The target was a bacterial 8-oxo-dGTP diphosphatase.

Target sequence: MITVVAAIIRQDNTILLTRRKQGQWLAGYWEFPGSKLEDVETLQACLEREIHEELRLTVQAGDVVSTNIHTYDHATIRLVALETTIKEGSPVLTVHDDMAWVPVSRLLNYQLAPADIPVAQMLADR

Starting nanobody, numbered sequentially along the chain: QVQLVESGGGLVQAGGSLTLSCVASGRISSEYLMGWFRQAPGKEREFVAAIRWSDGSTNYADSVKGRFTISRDDAKNTVYLQMNSLKPEETAVYYCAAALIFGSGSGVFVEEYWGQGTQVTVSS

In silico complex, binder last:
Amino acid sequence: MITVVAAIIRQDNTILLTRRKQGQWLAGYWEFPGSKLEDVETLQACLEREIHEELRLTVQAGDVVSTNIHTYDHATIRLVALETTIKEGSPVLTVHDDMAWVPVSRLLNYQLAPADIPVAQMLADR
Amino acid sequence: QVQLVESGGGLVQAGGSLTLSCVASGRISSEYLMGWFRQAPGKEREFVAAIRWSDGSTNYADSVKGRFTISRDDAKNTVYLQMNSLKPEETAVYYCAAALIFGSGSGVFVEEYWGQGTQVTVSS
Repeated sequence: MITVVAAIIRQDNTILLTRRKQGQWLAGYWEFPGSKLEDVETLQACLEREIHEELRLTVQAGDVVSTNIHTYDHATIRLVALETTIKEGSPVLTVHDDMAWVPVSRLLNYQLAPADIPVAQMLADR
Repeated sequence: QVQLVESGGGLVQAGGSLTLSCVASGRISSEYLMGWFRQAPGKEREFVAAIRWSDGSTNYADSVKGRFTISRDDAKNTVYLQMNSLKPEETAVYYCAAALIFGSGSGVFVEEYWGQGTQVTVSS
């Protein structure tokens, strides 16, 4: 089973989305920033490390917002979304080509990576 | 396992057209993306186009939008790339690829398969 963490980074009543660069799969799609969990990391440590690397933000990971299990012929994926608070800094894009602070009600107006759609739906439905 | 076999490459004059085909052997899960990458000599491999198997939704690199069209034939497990108005700088080896991807940051791959590539040469 592969675990992926995704950061729900809030600022006021908005959530950060980032856009995938040209040259890779899903170029131009929007996503919650995140990473694959490495062998010995906690979910929180993985998320905090990745957000610092990708966005130059110091964040504190909080509670699990959702867990989604995706089962395929050859793999099982667990996507874990975590509440995330900015402690220091402002986002600087290092691997993405755009970002947006998006009200929860408008998340589904973006062309989201398919795996992130259920997370956005759950956030919008509360 | 999935094996991918490309065909349709060749020599074409600038402004011309080619159609690439990619036949997949083995089972393609509905959640797979299938698509095309290209690699020009001395350059990094770059994304061209993809189609999601489940719903046929498409995604194109900005440099090819409006000129290239990706499509599929479910019955034949085949993906096509129609390339129109070709430019000399599009000379490259074109690779068919299939992937099961969870998008996050720089990309989280579950599985990825590549064809051996087909040469496309666009002469001026």

All structures and binding effects here were computed predictions, not measurements.

## Step 1: Leu33Phe and Glu111Asp

The nanobody first received Leu33Phe in CDR1 and Glu111Asp in CDR3. Leu33 had rested against the target's Trp25 and Leu26, and Glu111 against its His74.

Predicted affinity increased, and this design became the parent sequence. Phe33 kept leucine's partners and also reached target Pro114, while Asp111 stayed beside His74. The broader ring probably covered the hydrophobic patch more fully, though either mutation could have contributed.

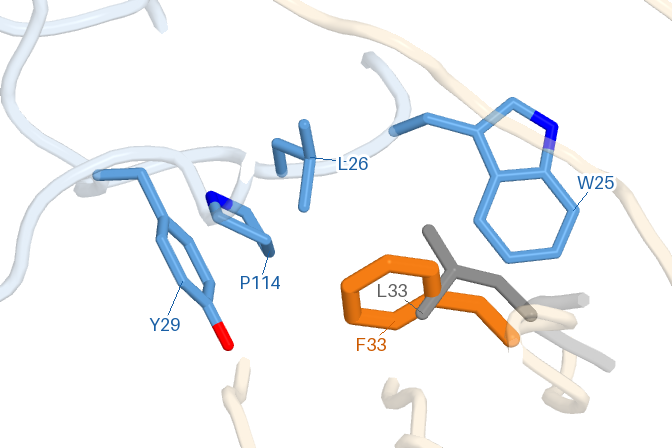
Leu33Phe, with the old side chain gray, the new one orange, and target Trp25, Leu26, Tyr29 and Pro114 blue. Here and below, any dashes link polar atoms that lie close in one sampled model; only those that persist from model to model count as bonds in the text.

## Step 2: Val110Thr

Val110Thr put a hydroxyl in place of a methyl on a CDR3 residue that touched target Ala75 and Ile77.

Predicted affinity was essentially unchanged, and valine stayed. Threonine held on to Ala75 but lost Ile77, suggesting that this contact mattered little.

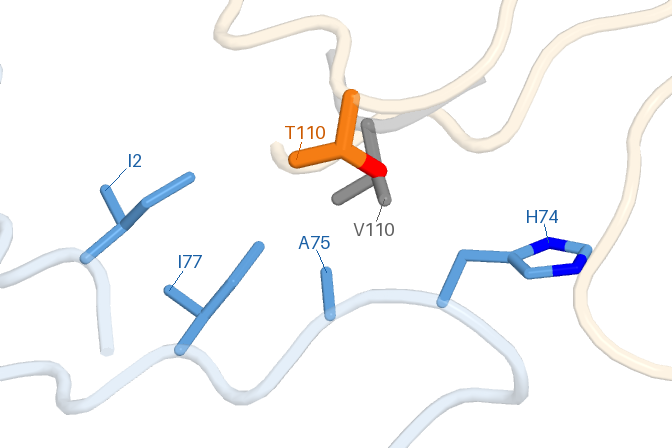
Val110Thr near target His74, Ala75 and Ile77.

## Step 3: Arg52Tyr and Gly107Tyr

This step combined Arg52Tyr in CDR2 with Gly107Tyr in CDR3. Arg52 had lain against target Pro114, while Gly107 only grazed target Arg20.

The pair came out ahead in the prediction and was carried forward. Tyr52 remained on Pro114. Tyr107 settled among target Arg20, Gln24, Trp25 and Leu26, hydrogen bonding to Arg20 and the Trp25 backbone. Filling that space with a ring and a hydroxyl plausibly helped, although neither tyrosine was tested alone.

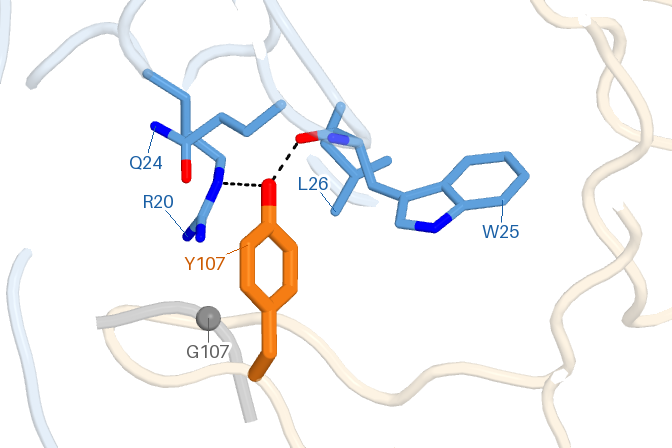
Gly107Tyr among target Arg20, Gln24, Trp25 and Leu26.

## Step 4: Val108Lys

Val108Lys introduced a positive charge in CDR3, where valine touched the target's Ile2 and Ile77.

The design came out about level in the prediction and was not kept. Lys108 left both isoleucines and sat near the like-charged target Arg20, which lost its hydrogen bond to the binder's Tyr107. New hydrogen bonding between binder Ser106 and the backbone of target Gly34 may have offset those costs.

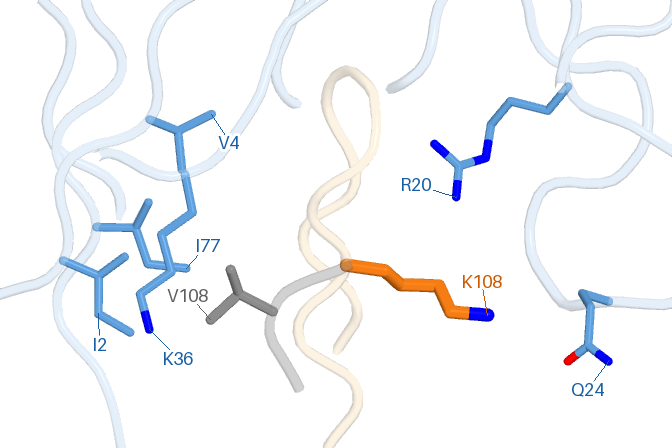
Val108Lys with target Ile2, Arg20, Lys36 and Ile77.

## Step 5: Asn59Leu and Ala98Met

Asn59Leu replaced a CDR2 residue that hydrogen bonded to the backbone of target Ala27 and touched Tyr29. With it came Ala98Met, at a CDR3 position in only faint contact with target Trp25.

Predicted affinity decreased, so the parent sequence stood. Leu59 touched target Leu26 and Tyr29, but its side chain could not hydrogen bond, and Met98 still hardly met Trp25. The missing bond was a likely cost, though the methionine may have played a part.

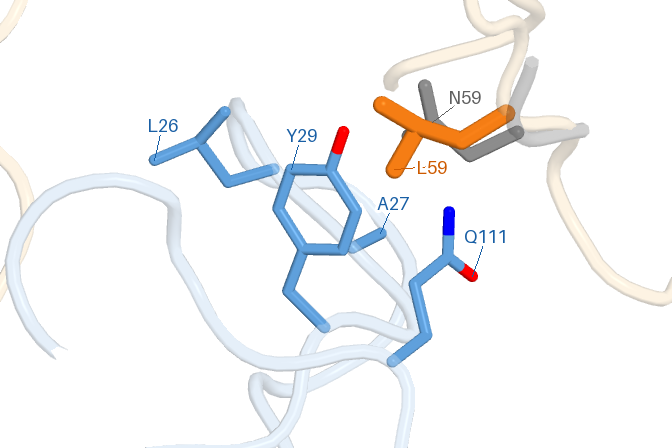
Asn59Leu beside target Leu26, Ala27 and Tyr29.

## Step 6: Ile101Pro and Gly103Arg

Ile101Pro and Gly103Arg both fell in CDR3. Ile101 had leaned on target Trp25, and Gly103 had just brushed target Leu26, Ala113 and Ala115.

By the model, the result was far less likely to bind, and it was dropped. Arg103 formed salt bridges with target Glu31 and Asp116 and a backbone hydrogen bond to Arg20, but the binder's Gly105 and Tyr107 lost their own bonds to Arg20. Adding a rigid proline while removing a flexible glycine may have strained the loop more than salt bridges could repay.

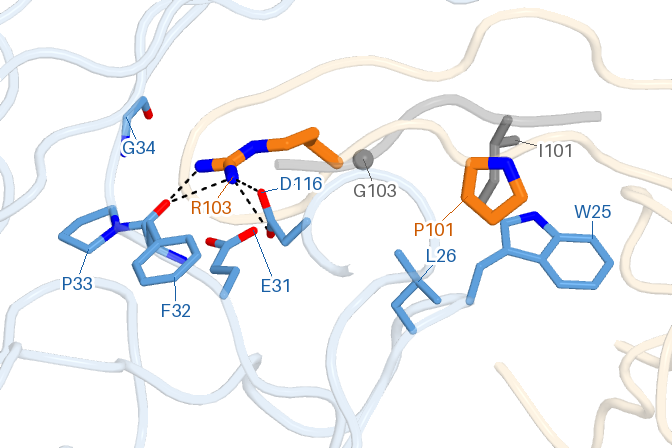
Gly103Arg and Ile101Pro with target Trp25, Leu26, Glu31, Phe32 and Asp116.

## Step 7: Phe33Arg

Phe33Arg exchanged the CDR1 ring that by now touched target Trp25, Leu26, Tyr29 and Pro114.

This mutation came out behind in the prediction, and phenylalanine stayed. Arg33 retained only Trp25 and Leu26, and the binder's Tyr52 also lost Pro114. A flexible, charged side chain seemed a poor match for this largely nonpolar surface.

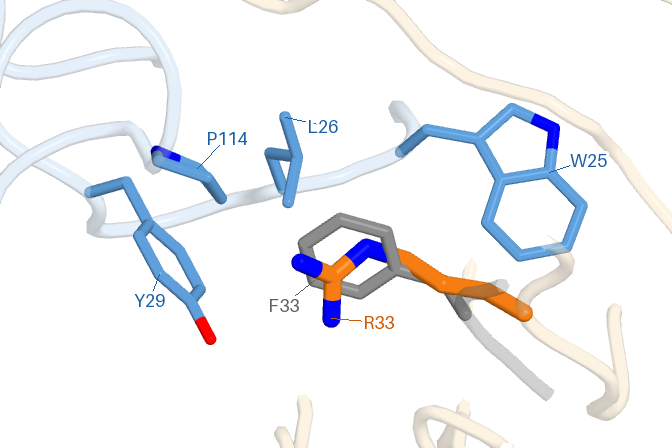
Phe33Arg facing target Trp25, Leu26, Tyr29 and Pro114.

## Step 8: Glu31Phe and Asn59Trp

Glu31Phe changed a CDR1 residue that skimmed target Tyr72, while Asn59Trp replaced the asparagine that touched target Tyr29 and bonded to the Ala27 backbone.

Predicted affinity decreased sharply, and neither was kept. Phe31 reached target His70 and Tyr72, and Trp59 spread over target Leu26, Tyr29 and Pro114. However, the Ala27 bond vanished, binder Phe33 lost Tyr29, and binder Tyr52 lost Pro114. The tryptophan may have crowded its neighbours off their partners.

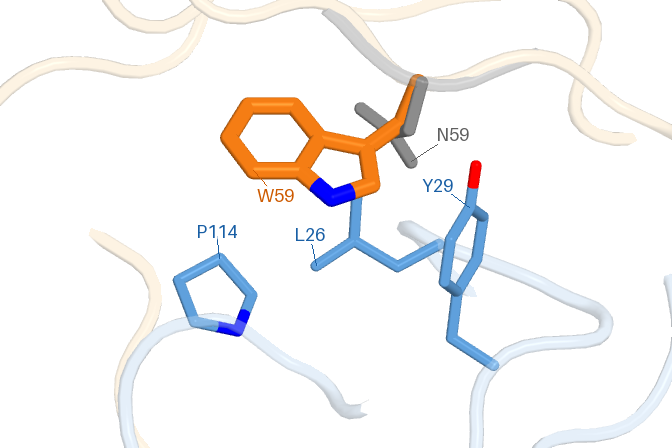
Asn59Trp with target Leu26, Tyr29 and Pro114, the old binder laid onto the new pose.

## Step 9: Gly103Ala

Gly103Ala added a methyl group to the CDR3 glycine lying loosely near target Leu26, Ala113 and Ala115.

The model rated this design more likely to bind, and it became the parent sequence. Ala103 nestled against Leu26, and elsewhere binder Asp111 gained a hydrogen bond to target His74. The methyl probably filled a small gap and may also have steadied the loop.

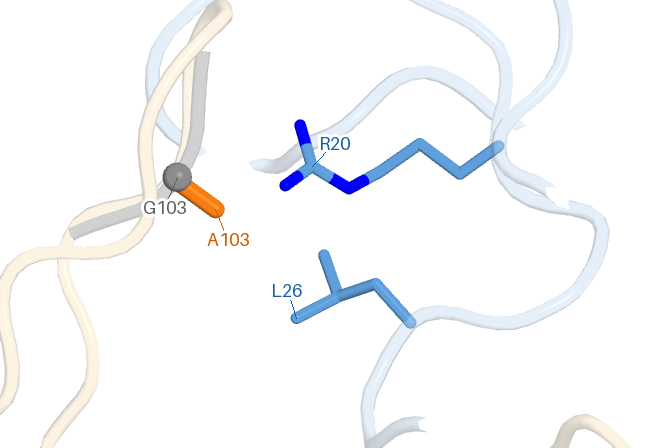
Gly103Ala near target Arg20 and Leu26.

## Step 10: Ser57Leu and Leu100Phe

Next came Ser57Leu in CDR2 and Leu100Phe in CDR3. Ser57 had hydrogen bonded to target Tyr29, and Leu100 had rested on target Tyr72.

The pair fell far behind in the prediction and was discarded. Leu57 traded the hydrogen bond for contact with target Gln111, while Phe100 stayed on Tyr72. Losing serine's hydroxyl may have hurt, but the contacts did not clearly explain so large a drop.

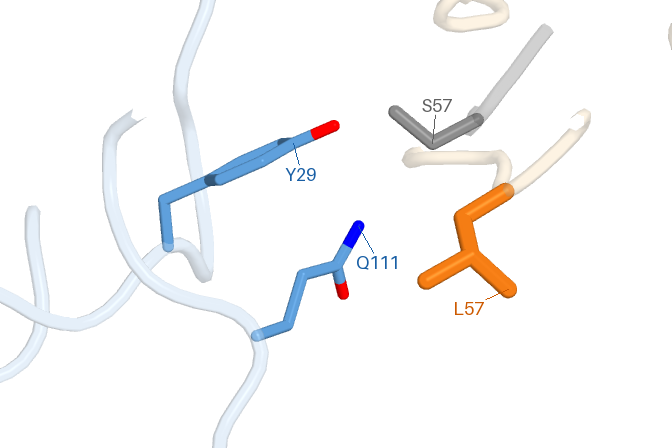
Ser57Leu with target Tyr29 and Gln111.

## Step 11: Gly35Ile

Gly35Ile placed a branched side chain at the end of CDR1, where glycine scarcely reached target Trp25.

A large decrease in predicted affinity followed, so glycine remained. Ile35 did contact Trp25, but binder Phe33 lost target Tyr29 and Pro114, and framework Phe47 lost its packing against target Gly23. Glycine apparently left room that the tryptophan needed.

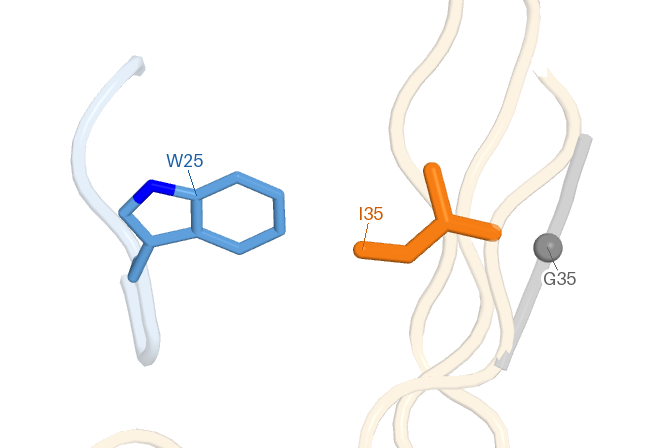
Gly35Ile beside target Trp25, with the old binder superimposed on the new pose.

## Step 12: Ala50Asn and Phe102Ile

Ala50Asn altered a CDR2 residue touching target Trp25. Phe102Ile replaced a CDR3 ring seated among target Val4, His70, Ile77, Leu79 and Ala115.

The design was much less likely to bind, by the model, and was set aside. Ile102 picked up target Tyr72 but lost Val4, His70 and Leu79. Asn50 bonded to the Trp25 backbone, while binder Glu112 lost its hydrogen bond to that residue. An underfilled pocket, disturbance around Trp25, or both could have been responsible.

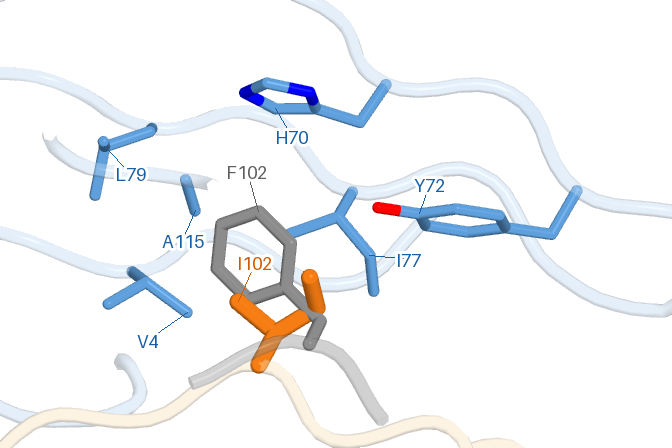
Phe102Ile among target Val4, His70, Tyr72, Ile77, Leu79 and Ala115.

## Step 13: Ile101Glu

Ile101Glu brought a negative charge to the CDR3 position lying against target Trp25 and Leu26.

Predicted affinity decreased, and isoleucine was retained. Glu101 touched the same residues, so the likely cost was chemical: a carboxylate gives up favorable contact with water when it sits against nonpolar side chains.

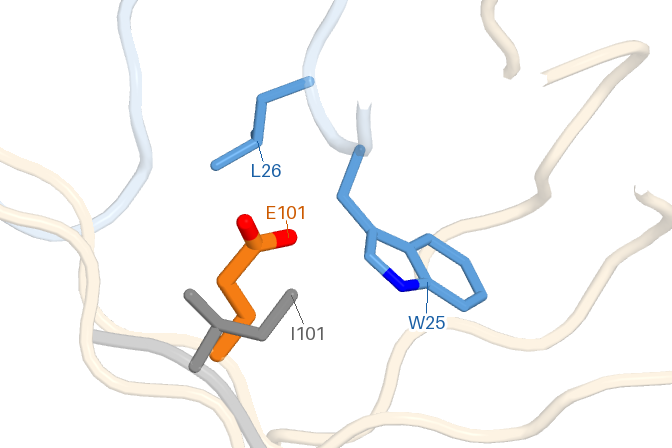
Ile101Glu against target Trp25 and Leu26.

## Step 14: Phe33Leu and Asn59Gly

Phe33Leu restored the starting residue where the ring spanned target Trp25, Leu26, Tyr29 and Pro114. Asn59Gly removed a side chain that touched Tyr29 and bonded to the target backbone at Trp25 and Ala27.

This combination finished far behind the parent sequence in the prediction and was dropped. Leu33 reached only Trp25 and Leu26, Gly59 made no lasting contact, and framework Phe47 lost Trp25 and Ala27. Both mutations probably contributed, in line with earlier steps at these positions.

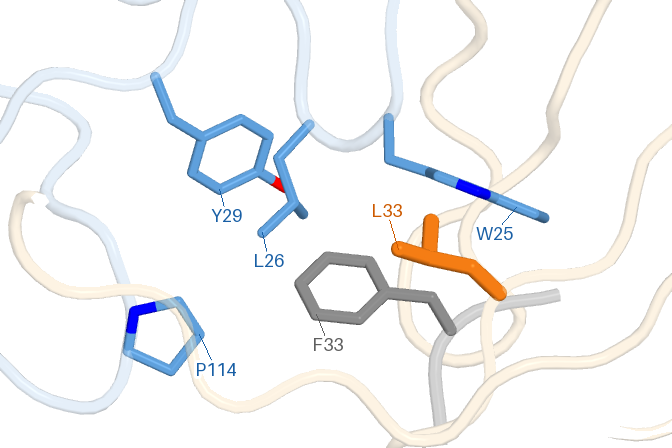
Phe33Leu with target Trp25, Leu26, Tyr29 and Pro114.

## Step 15: Ala99Met

Ala99Met lengthened a small CDR3 side chain that sat against target Trp25.

Predicted affinity decreased steeply, and alanine stayed. Met99 found no stable partner on the target, binder Glu112 lost its bond to Trp25, and binder Ile101 lost target Leu26. The space seemed too tight for methionine.

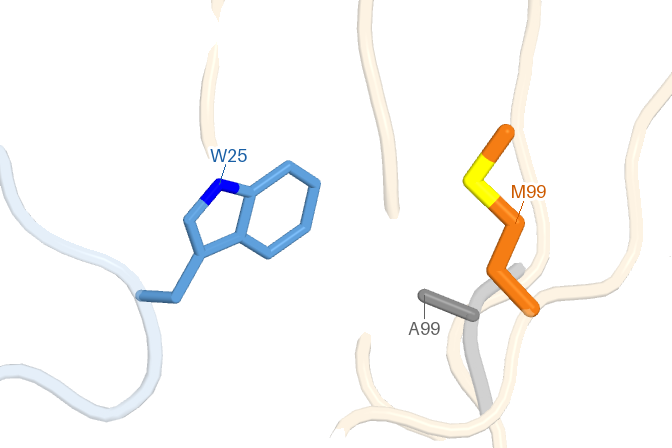
Ala99Met near target Trp25.

## Step 16: Ala103Tyr and Gly105Tyr

Ala103Tyr and Gly105Tyr added rings to CDR3, where Ala103 touched target Leu26 and the Gly105 backbone hydrogen bonded to target Glu31.

By the model, the design was less likely to bind, and the parent sequence stood. Tyr103 met target Val4 and Gly34 and bonded to the Phe32 backbone, while Tyr105 touched target Glu54. Both earlier contacts were lost, suggesting that this stretch fitted better with small residues.

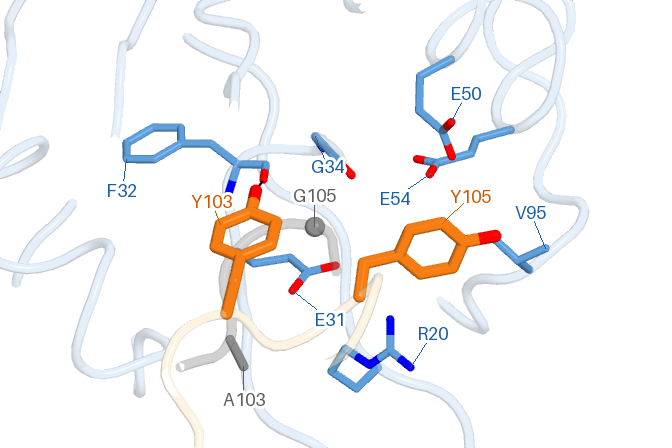
Ala103Tyr and Gly105Tyr with target Glu31, Phe32, Gly34 and Glu54.

## What the predictions favored

The best design came from step 9 and carried Leu33Phe, Arg52Tyr, Gly103Ala, Gly107Tyr and Glu111Asp. It came out far ahead of the starting nanobody in the prediction, with a confidently modelled interface.

Final sequence: QVQLVESGGGLVQAGGSLTLSCVASGRISSEYFMGWFRQAPGKEREFVAAIYWSDGSTNYADSVKGRFTISRDDAKNTVYLQMNSLKPEETAVYYCAAALIFASGSYVFVDEYWGQGTQVTVSS

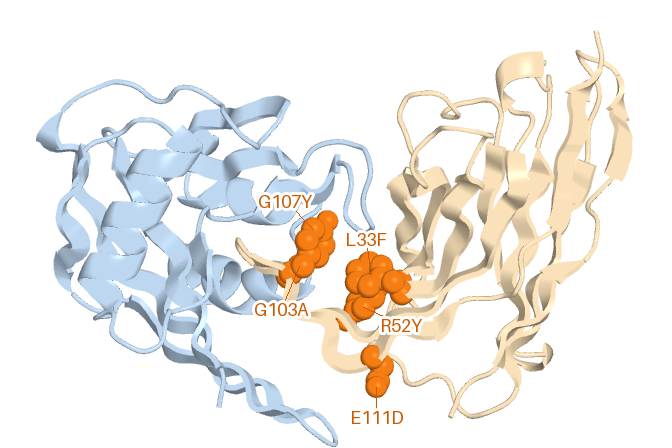
The final complex, with the target pale blue, the binder pale orange and the side chains that differ from the start as orange spheres.

Above all, the predictions favored a snug, mostly nonpolar seat for target Trp25 and Leu26. The binder built it from aromatic Phe33, Phe37, Phe47 and Phe109, aliphatic Ile101, and small Ala50, Ala97, Ala99 and Ala103. Its Gly35 left room, and its Glu112 hydrogen bonded to the tryptophan.

Around that seat, the favored designs had Phe102 in the pocket by target Val4 and Leu79, Tyr52 on target Pro114, and Tyr107 against target Arg20. They also kept the short, polar Ser57 and Asn59, which bonded to target Tyr29 and the nearby backbone. These preferences came from paired mutations, so each was less certain.

The predictions disfavored charge at binder positions 33 and 101 and bulk at 35 and 99, along with designs that replaced Asn59 or put large residues at 103 and 105. New contacts generally did not pay when they displaced established ones.